Q: The target is a MoaD/ThiS family protein from a Candidatus Bathyarchaeota archaeon: MKVKVKYFAIFREITNKRDEELELQEGATVKDLLKILSDKYGKKFKDLVFNGEIVSDRVLMLVDGVNIYSLNNLETKLNENSTFVILPPVGGGG

The starting binder is an antibody Fv, numbered sequentially along each chain: VH: EVKLVESGGGLVKPGGSLKLSCAASGFNLDDFLMSWVRQTPEKRLEWVATILVEYGEAYSLDSVKGRFTFFRDNARNTLYLQMSSLRSEDTAMYFCSRLAFMGPEAYWGQGTLVTVSS VL: DVLMTQTPLSLPVGLGDQASISCRSSQSLLGSNGYNLLEWYLQKPGQSPKLLIYKGSSRASGVPDRFSGSGSGTDFTLKISRVEAEDLGVYYCFQIFQAPYTFGGGTKLEIK

Co-folded model of the target and the binder:
């Protein structure tokens, strides 16, 4: 299952990419994707995305343009050719 | 200092076209989700679209799909709204905004007035 | 679509009084992250809207502590503990739970 990840702001700096494509297992969730990215990009990435075991409220994540907080959060399922967007909160400062 | 300045509003007949501009300073448009929000003459606020530039698409009201298109000029740090097939119900003050989306700050321009009248 | 209903439509108050504005949504705005995906804005005469409250109850940057947001799920309240002249204008609630994102109809705060 192919998923495209798009990085904004600080996430572009950490990854040194605007986007990338990843191959995931069928039925993979946002949690699975974030674990792969955290392993790939290390502590800087992980610390921005997570506060312990929960998703940080300092990060906006979209699956096919829909905020994961209006879906199943980390348990939101990804599909073939899904686009995942990650950026800091729109407020920019906080 | 974050600043947003809209322009390009005016009087247009039904079925007409108009291009709005939103010039941004103090941040790079490419790093954030940007939105258009309009305010009707009755002072009702209506979200129009949130722009996902790198997908070549936007989330928008169904009533504007196919009529409104959105694009950026990153070299000029400017967001555009191309309106076509305008209707009287599109009459509003159009704001360009970096909405809060759960954050502690939101930024709005001063707006640009679009009047659709025969 | 999520319908946002504000009451009252107009709220005359004396300076120094407490004001309370209600916002009700047609469905729960409680996100899977535990926060309410609701914001409050003030539009002063001749100005663009300005963020007051985000996440249902958090004050935005630079907003005085006399403003407080409360409620959860479908019922939300904005309170102003001591109304000042600079607080006059139209207050809007705004849901960001799902597109199309929608505003309440507004509550005009005015001096009686």
């Amino acid at each position: 299952m192919k998923v495209k990840v798009k990085y904004f702001a600080i996430f572009r700096e950490i990854t040194n990419k605007r986007d990338e494509e990843l191959e995931l297992q069928e039925g993979a969730t946002v949690k699975d994707l974030l674990k792969i990215l955290s392993d790939k990009y290390g502590k800087k990435f992980k610390d921005l995305v997570f506060n312990g075991e929960i998703v940080s409220d300092r990060v906006l994540m979209l699956v096919d343009g829909v905020n994961i907080y209006s879906l199943n959060n980390l348990e939101t399922k990804l599909n073939e050719n899904s686009t995942f967007v990650i950026l800091p909160p729109v407020g920019g400062g906080g | 200092e974050v600043k947003l300045v809209e322009s390009g509003g005016g009087l247009v007949k039904p079925g007409g076209s108009l291009k709005l501009s939103c010039a941004a300073s103090g941040f790079n448009l490419d790093d954030f989700l940007m939105s258009w929000v309009r305010q009707t003459p009755e002072k009702r606020l209506e979200w129009v679209a949130t722009i996902l530039v790198e997908y070549g698409e936007a989330y928008s009201l169904d009533s504007v799909k196919g009529r409104f298109t959105f694009f950026r000029d990153n070299a000029r740090n400017t967001l555009y709204l191309q309106m076509s097939s305008l209707r009287s119900e599109d009459t509003a003050m159009y704001f360009c905004s970096r909405l809060a989306f759960m954050g502690p700050e939101a930024y709005w321009g001063q707006g640009t007035l679009v009047t659709v009248s025969s | 679509d999520v319908l946002m209903t504000q009451t009252p439509l107009s709220l005359p108050v004396g300076l120094g009084d407490q004001a309370s504005i209600s916002c009700r949504s047609s469905q729960s705005l409680l996100g899977s992250n535990g926060y309410n995906l609701l914001e409050w804005y003030l539009q002063k005469p001749g100005q663009s809207p300005k963020l007051l409250i985000y996440k249902g109850s958090s004050r935005a940057s630079g907003v005085p502590d006399r403003f407080s947001g409360s409620g959860s799920g479908t019922d939300f309240t904005l309170k102003i503990s001591r109304v000042e002249a600079e607080d006059l204008g139209v207050y809007y609630c705004f849901q960001i739970f799902q597109a199309p994102y929608t505003f309440g109809g507004g509550t005009k705060l005015e001096i009686k």

A: All the structures and outcomes here are computed predictions, untested by experiment.

Q: Is the heavy p.Leu52Gln variant predicted to bind worse than the starting design?

A: Yes, it is worse. Leu52, in CDR-H2, makes no consistent contact with the target, yet with glutamine there the model cannot place the binder reliably. Lost contacts don't explain this, though a polar amide may suit the surroundings less well than a hydrocarbon side chain. The starting design remains the parent sequence.

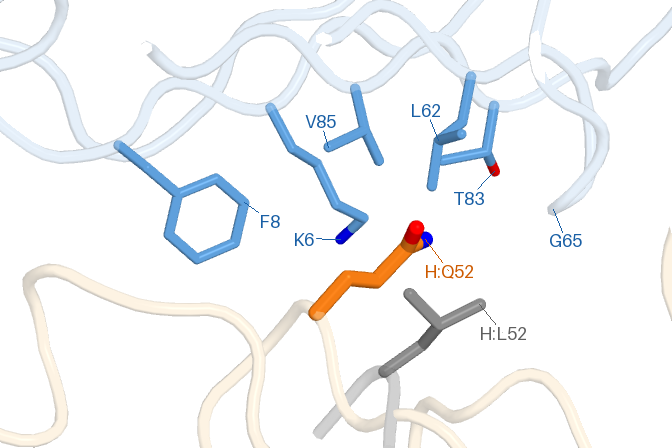
Heavy p.Leu52Gln near target Lys6, Phe8 and Leu62, with the old side chain gray, the new one orange and target residues blue. In every panel, a dashed line is a polar contact in that particular model; the description keeps to bonds found in a majority of the models.

Q: With light p.Tyr35His, is predicted binding tightened or loosened?

A: Tightened, by the look of it. In CDR-L1, Tyr35 hydrogen-bonds to the target's loop residue Asp57 and rests against it. Histidine keeps the hydrogen bond without the packing, while heavy Tyr55 gains contact with target Asp19. A smaller polar ring seems sufficient here, and the benefit may arise partly elsewhere. This variant becomes the parent sequence.

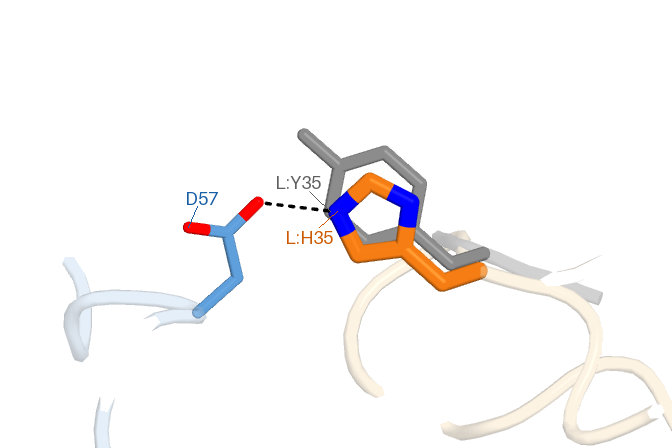
Light p.Tyr35His with target Asp57.

Q: If we introduced light p.Asn33Ala, should we expect the binder to improve?

A: No, expect a steep decline. Asn33 of CDR-L1 lies against Tyr69, on a target helix, and the alanine variant has no dependable binding mode. Removing the amide probably takes away surface that meets the ring, and may also unsettle the binder's loop. Asparagine stays.

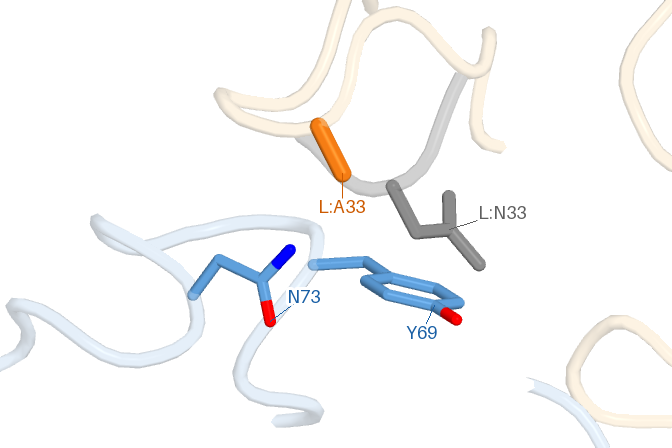
Light p.Asn33Ala with target Tyr69 and Asn73.

Q: Say whether light p.Gly31Leu hurts or helps binding in the model.

A: It hurts. Gly31, also in CDR-L1, only grazes target Tyr69. Leucine instead meets target Arg58, with the binder docked differently. The original arrangement may need the small size or backbone freedom of glycine, which is retained.

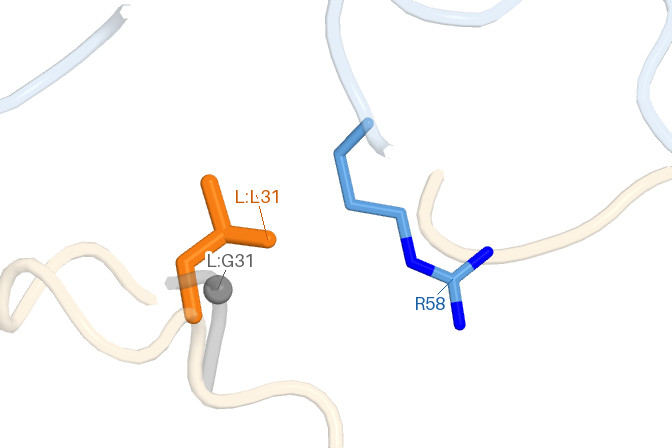
Light p.Gly31Leu with target Arg58, the old binder overlaid on the new pose.

Q: Evaluate the effect of heavy p.Glu105Ser on affinity.

A: Predicted affinity decreases. Glu105 of CDR-H3 leans on Gly91 in the target's C-terminal tail, which the shorter serine scarcely reaches. Light Ser32 also loses its hydrogen bond to the backbone of target Ile68, suggesting that the effect spreads across the interface. The parent sequence is unchanged.

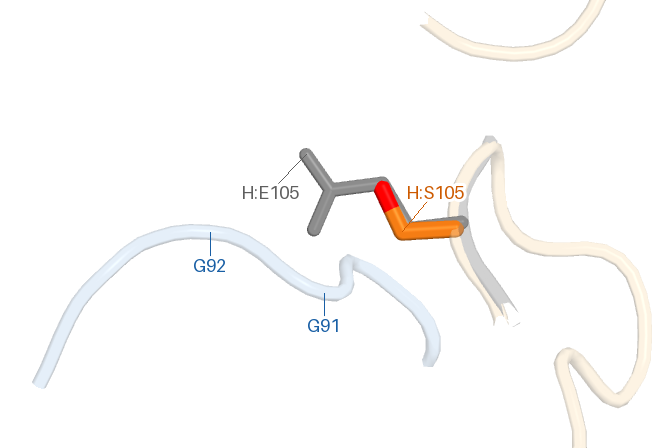
Heavy p.Glu105Ser with target Gly91 and Gly92.

Q: Briefly: heavy p.Tyr59Met and binding?

A: Impairs it severely, by prediction. Tyr59 in CDR-H2 covers Asp64 and Gly65 of a target loop and hydrogen-bonds to the Gly65 backbone. With methionine, the docking becomes uncertain. That flexible side chain has neither a flat ring nor a hydroxyl, and either loss could matter. Tyrosine is kept.

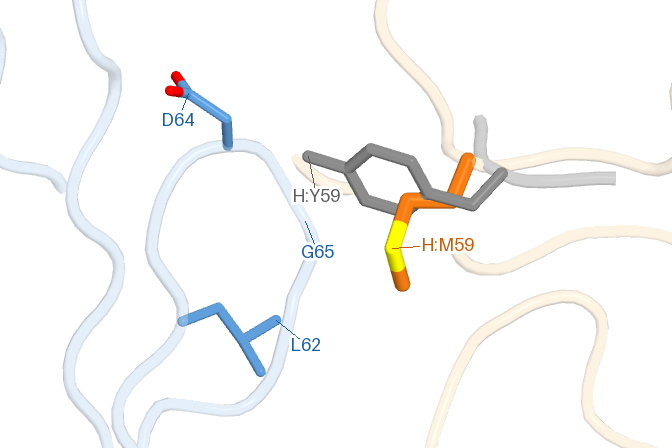
Heavy p.Tyr59Met with target Leu62, Asp64 and Gly65.

Q: Is the heavy p.Leu33His variant expected to bind worse than the parent sequence?

A: Yes, far worse. Leu33 of CDR-H1 makes a hydrophobic contact with Leu87 on a target strand, whereas the histidine variant yields no trustworthy complex. A polar ring is probably a poor match for this oily surface, so leucine remains.

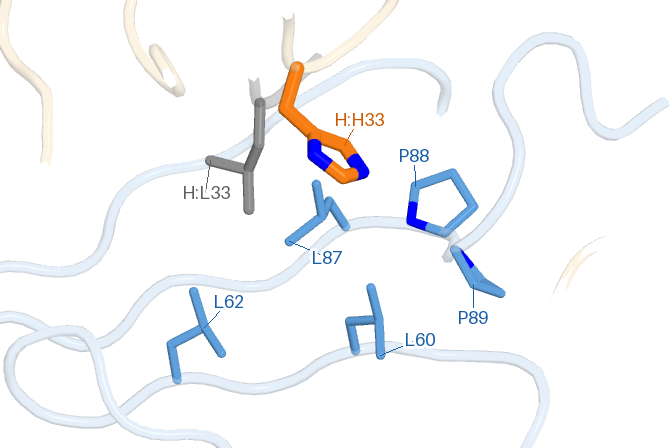
Heavy p.Leu33His with target Leu60, Leu62 and Leu87.

Q: With light p.Ser32Lys, is modelled binding tightened or loosened?

A: Greatly loosened, it appears. Ser32 in CDR-L1 hydrogen-bonds to the target backbone at Ile68, Tyr69, Leu71 and Asn73, where a helix gives way to a loop. Its own backbone also bonds to Tyr69 and Asn73. With lysine, the model finds no convincing fit, presumably because a long, charged side chain cannot nestle where the small hydroxyl does. The mutation is dropped.

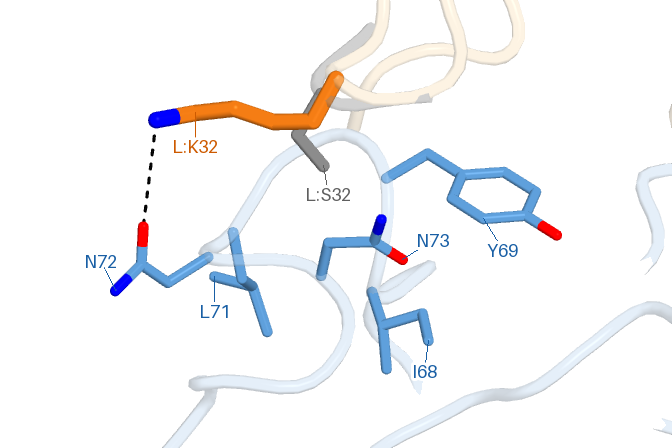
Light p.Ser32Lys with target Ile68, Tyr69, Leu71, Asn72 and Asn73.

Q: If we introduced light p.Ser32His, should we expect an improvement?

A: No, expect a large decline. Serine's network with the target backbone again gives way to an unreliable docking. Histidine can form hydrogen bonds, as lysine can, so the shared problem is likely size and geometry. Serine stays.

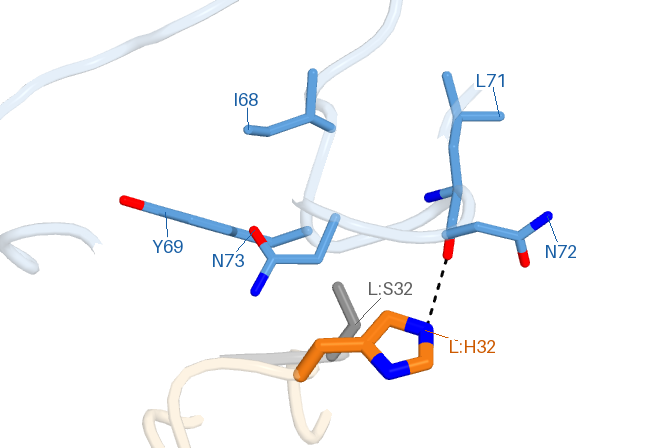
Light p.Ser32His with target Ile68, Tyr69, Leu71, Asn72 and Asn73.

Q: Say whether heavy p.Tyr55Phe is predicted to hurt or help binding.

A: It helps. Tyr55 in CDR-H2 sits against the target's strand residues Lys6 and Asp19. Phenylalanine keeps those contacts and adds target Phe8 and Arg18. Without the hydroxyl, the ring may settle more closely against Phe8 and the hydrocarbon stretches of the charged side chains. The mutation joins light p.Tyr35His in the parent sequence.

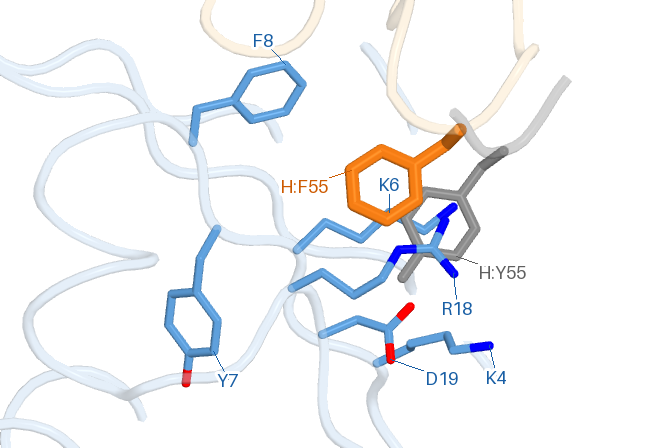
Heavy p.Tyr55Phe with target Lys6, Phe8, Arg18 and Asp19.

Q: Evaluate the effect of heavy p.Leu33Arg on affinity.

A: Computed affinity decreases sharply. Leu33 now touches both Phe8 and Leu87 of the target, and arginine leaves the binder's placement unresolved. Together with histidine, this suggests that the patch resists larger, polar side chains. Leucine is retained.

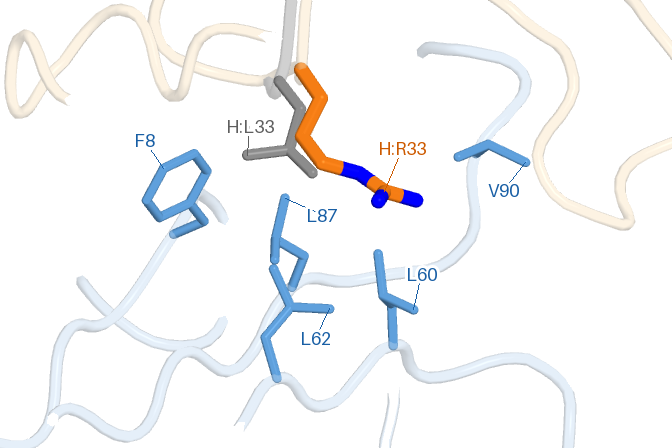
Heavy p.Leu33Arg with target Phe8, Leu60, Leu62 and Leu87.

Q: Briefly: heavy p.Glu54Asp and binding?

A: No appreciable effect is predicted. Glu54 of CDR-H2 lies along the target's loop residue Arg18, forming a salt bridge and a hydrogen bond from its own backbone. Aspartate loses that hydrogen bond but contacts and salt-bridges both Arg18 and the target's helical Arg12. Meanwhile, heavy Asp31 loses its bridge to Arg12, so the gains and losses seem to cancel. The parent sequence keeps glutamate.

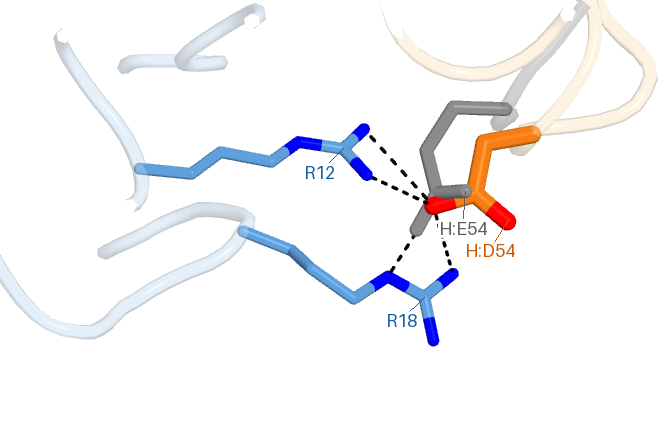
Heavy p.Glu54Asp with target Arg12 and Arg18.

Q: Is the heavy p.Phe32Trp variant worse than the parent sequence in predicted binding?

A: Yes, it is worse. Phe32 in CDR-H1 only brushes target Phe8 and Leu87, while tryptophan presses against Ala9, Leu87, Pro88, Val90 and Gly91. Heavy Glu54 gains contact with target Arg12 but loses its backbone hydrogen bond to Arg18, and heavy Tyr59 regains a hydrogen bond to the target's Gly65 backbone. These mostly added contacts don't account for the decline, though the bigger ring may strain the fit. Phenylalanine stays.

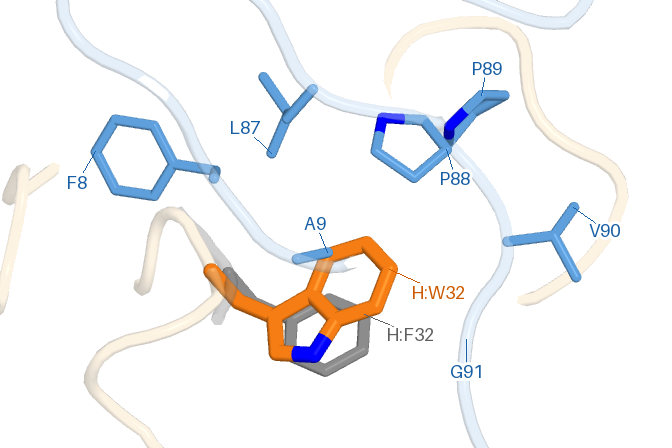
Heavy p.Phe32Trp with target Ala9, Leu87, Pro88, Val90 and Gly91.

Q: With heavy p.Glu57Ala, is binding tightened or loosened?

A: Much loosened, going by the prediction. Glu57 of CDR-H2 forms a salt bridge with target Lys6, and with alanine no clear binding mode emerges. Alanine has neither the charge nor the reach for that pairing, which may help anchor the loop. The mutation is not carried forward.

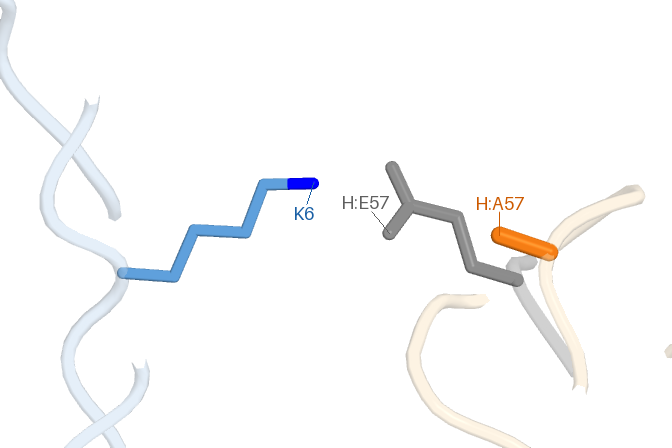
Heavy p.Glu57Ala with target Lys6, the variant overlaid on the earlier design's pose.

Q: If we introduced light p.Ala99Arg, should we expect the binder to improve?

A: Yes, improvement is expected. Ala99 in CDR-L3 has no stable contact with the target, whereas arginine hydrogen-bonds to the backbone of target Gly65. Its length and donor-rich tip plausibly let it reach a loop that alanine cannot. This variant becomes the parent sequence.

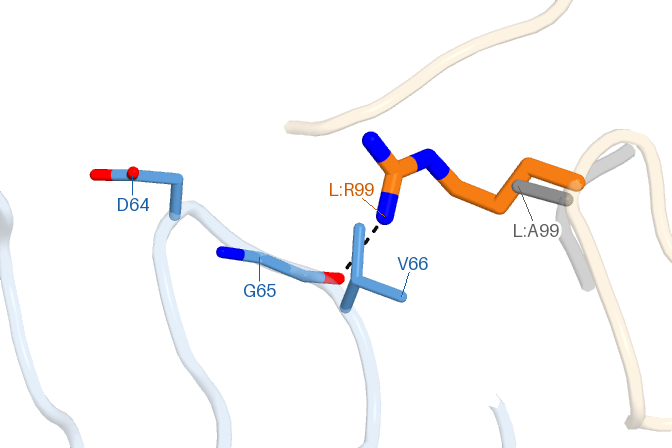
Light p.Ala99Arg with target Asp64, Gly65 and Val66.

Q: Which design comes out best overall?

A: The one combining heavy p.Tyr55Phe with light p.Tyr35His and p.Ala99Arg. It is predicted to bind far better than the start, with a confidently modelled interface.

Its sequence is: VH: EVKLVESGGGLVKPGGSLKLSCAASGFNLDDFLMSWVRQTPEKRLEWVATILVEFGEAYSLDSVKGRFTFFRDNARNTLYLQMSSLRSEDTAMYFCSRLAFMGPEAYWGQGTLVTVSS VL: DVLMTQTPLSLPVGLGDQASISCRSSQSLLGSNGHNLLEWYLQKPGQSPKLLIYKGSSRASGVPDRFSGSGSGTDFTLKISRVEAEDLGVYYCFQIFQRPYTFGGGTKLEIK

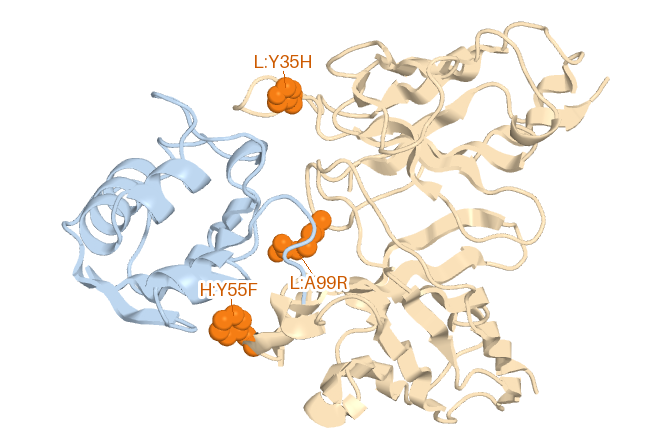
The whole final complex, with the target pale blue, the binder pale orange and the side chains that differ from the start as orange spheres.

Q: What does this target want from a binder?

A: The predictions favor nonpolar side chains over the target's strands. Heavy Leu33 meets Phe8 and Leu87, heavy Phe55 spreads from Lys6 and Phe8 to Arg18 and Asp19, and heavy Leu52 also touches Phe8 in the final complex. Around that patch, they favor acids facing the target's basic residues: heavy Glu57 for Lys6, heavy Asp31 for Arg12, and either glutamate or aspartate at heavy 54 for Arg18.

The target's backbone appears to need well-placed hydrogen-bond partners, above all the small light Ser32 beside Ile68 to Asn73, along with the long light Arg99 at Gly65, where the ring of heavy Tyr59 also rests. Target Tyr69 is flanked by light Asn33, light Leu37 and heavy Met102. Target Asp57 pairs with light Lys55, and histidine is preferred to tyrosine at light 35, although its hydrogen bond is not evident in the final model.

The predictions argue against polar replacements for heavy Leu33 or Leu52, extra bulk at light Gly31, light Ser32 or heavy Phe32, and loss of the tyrosine at heavy 59. They also disfavor trimming light Asn33, heavy Glu57 or heavy Glu105. At this site, matching size and chemistry seems to matter more than simply touching more of the target.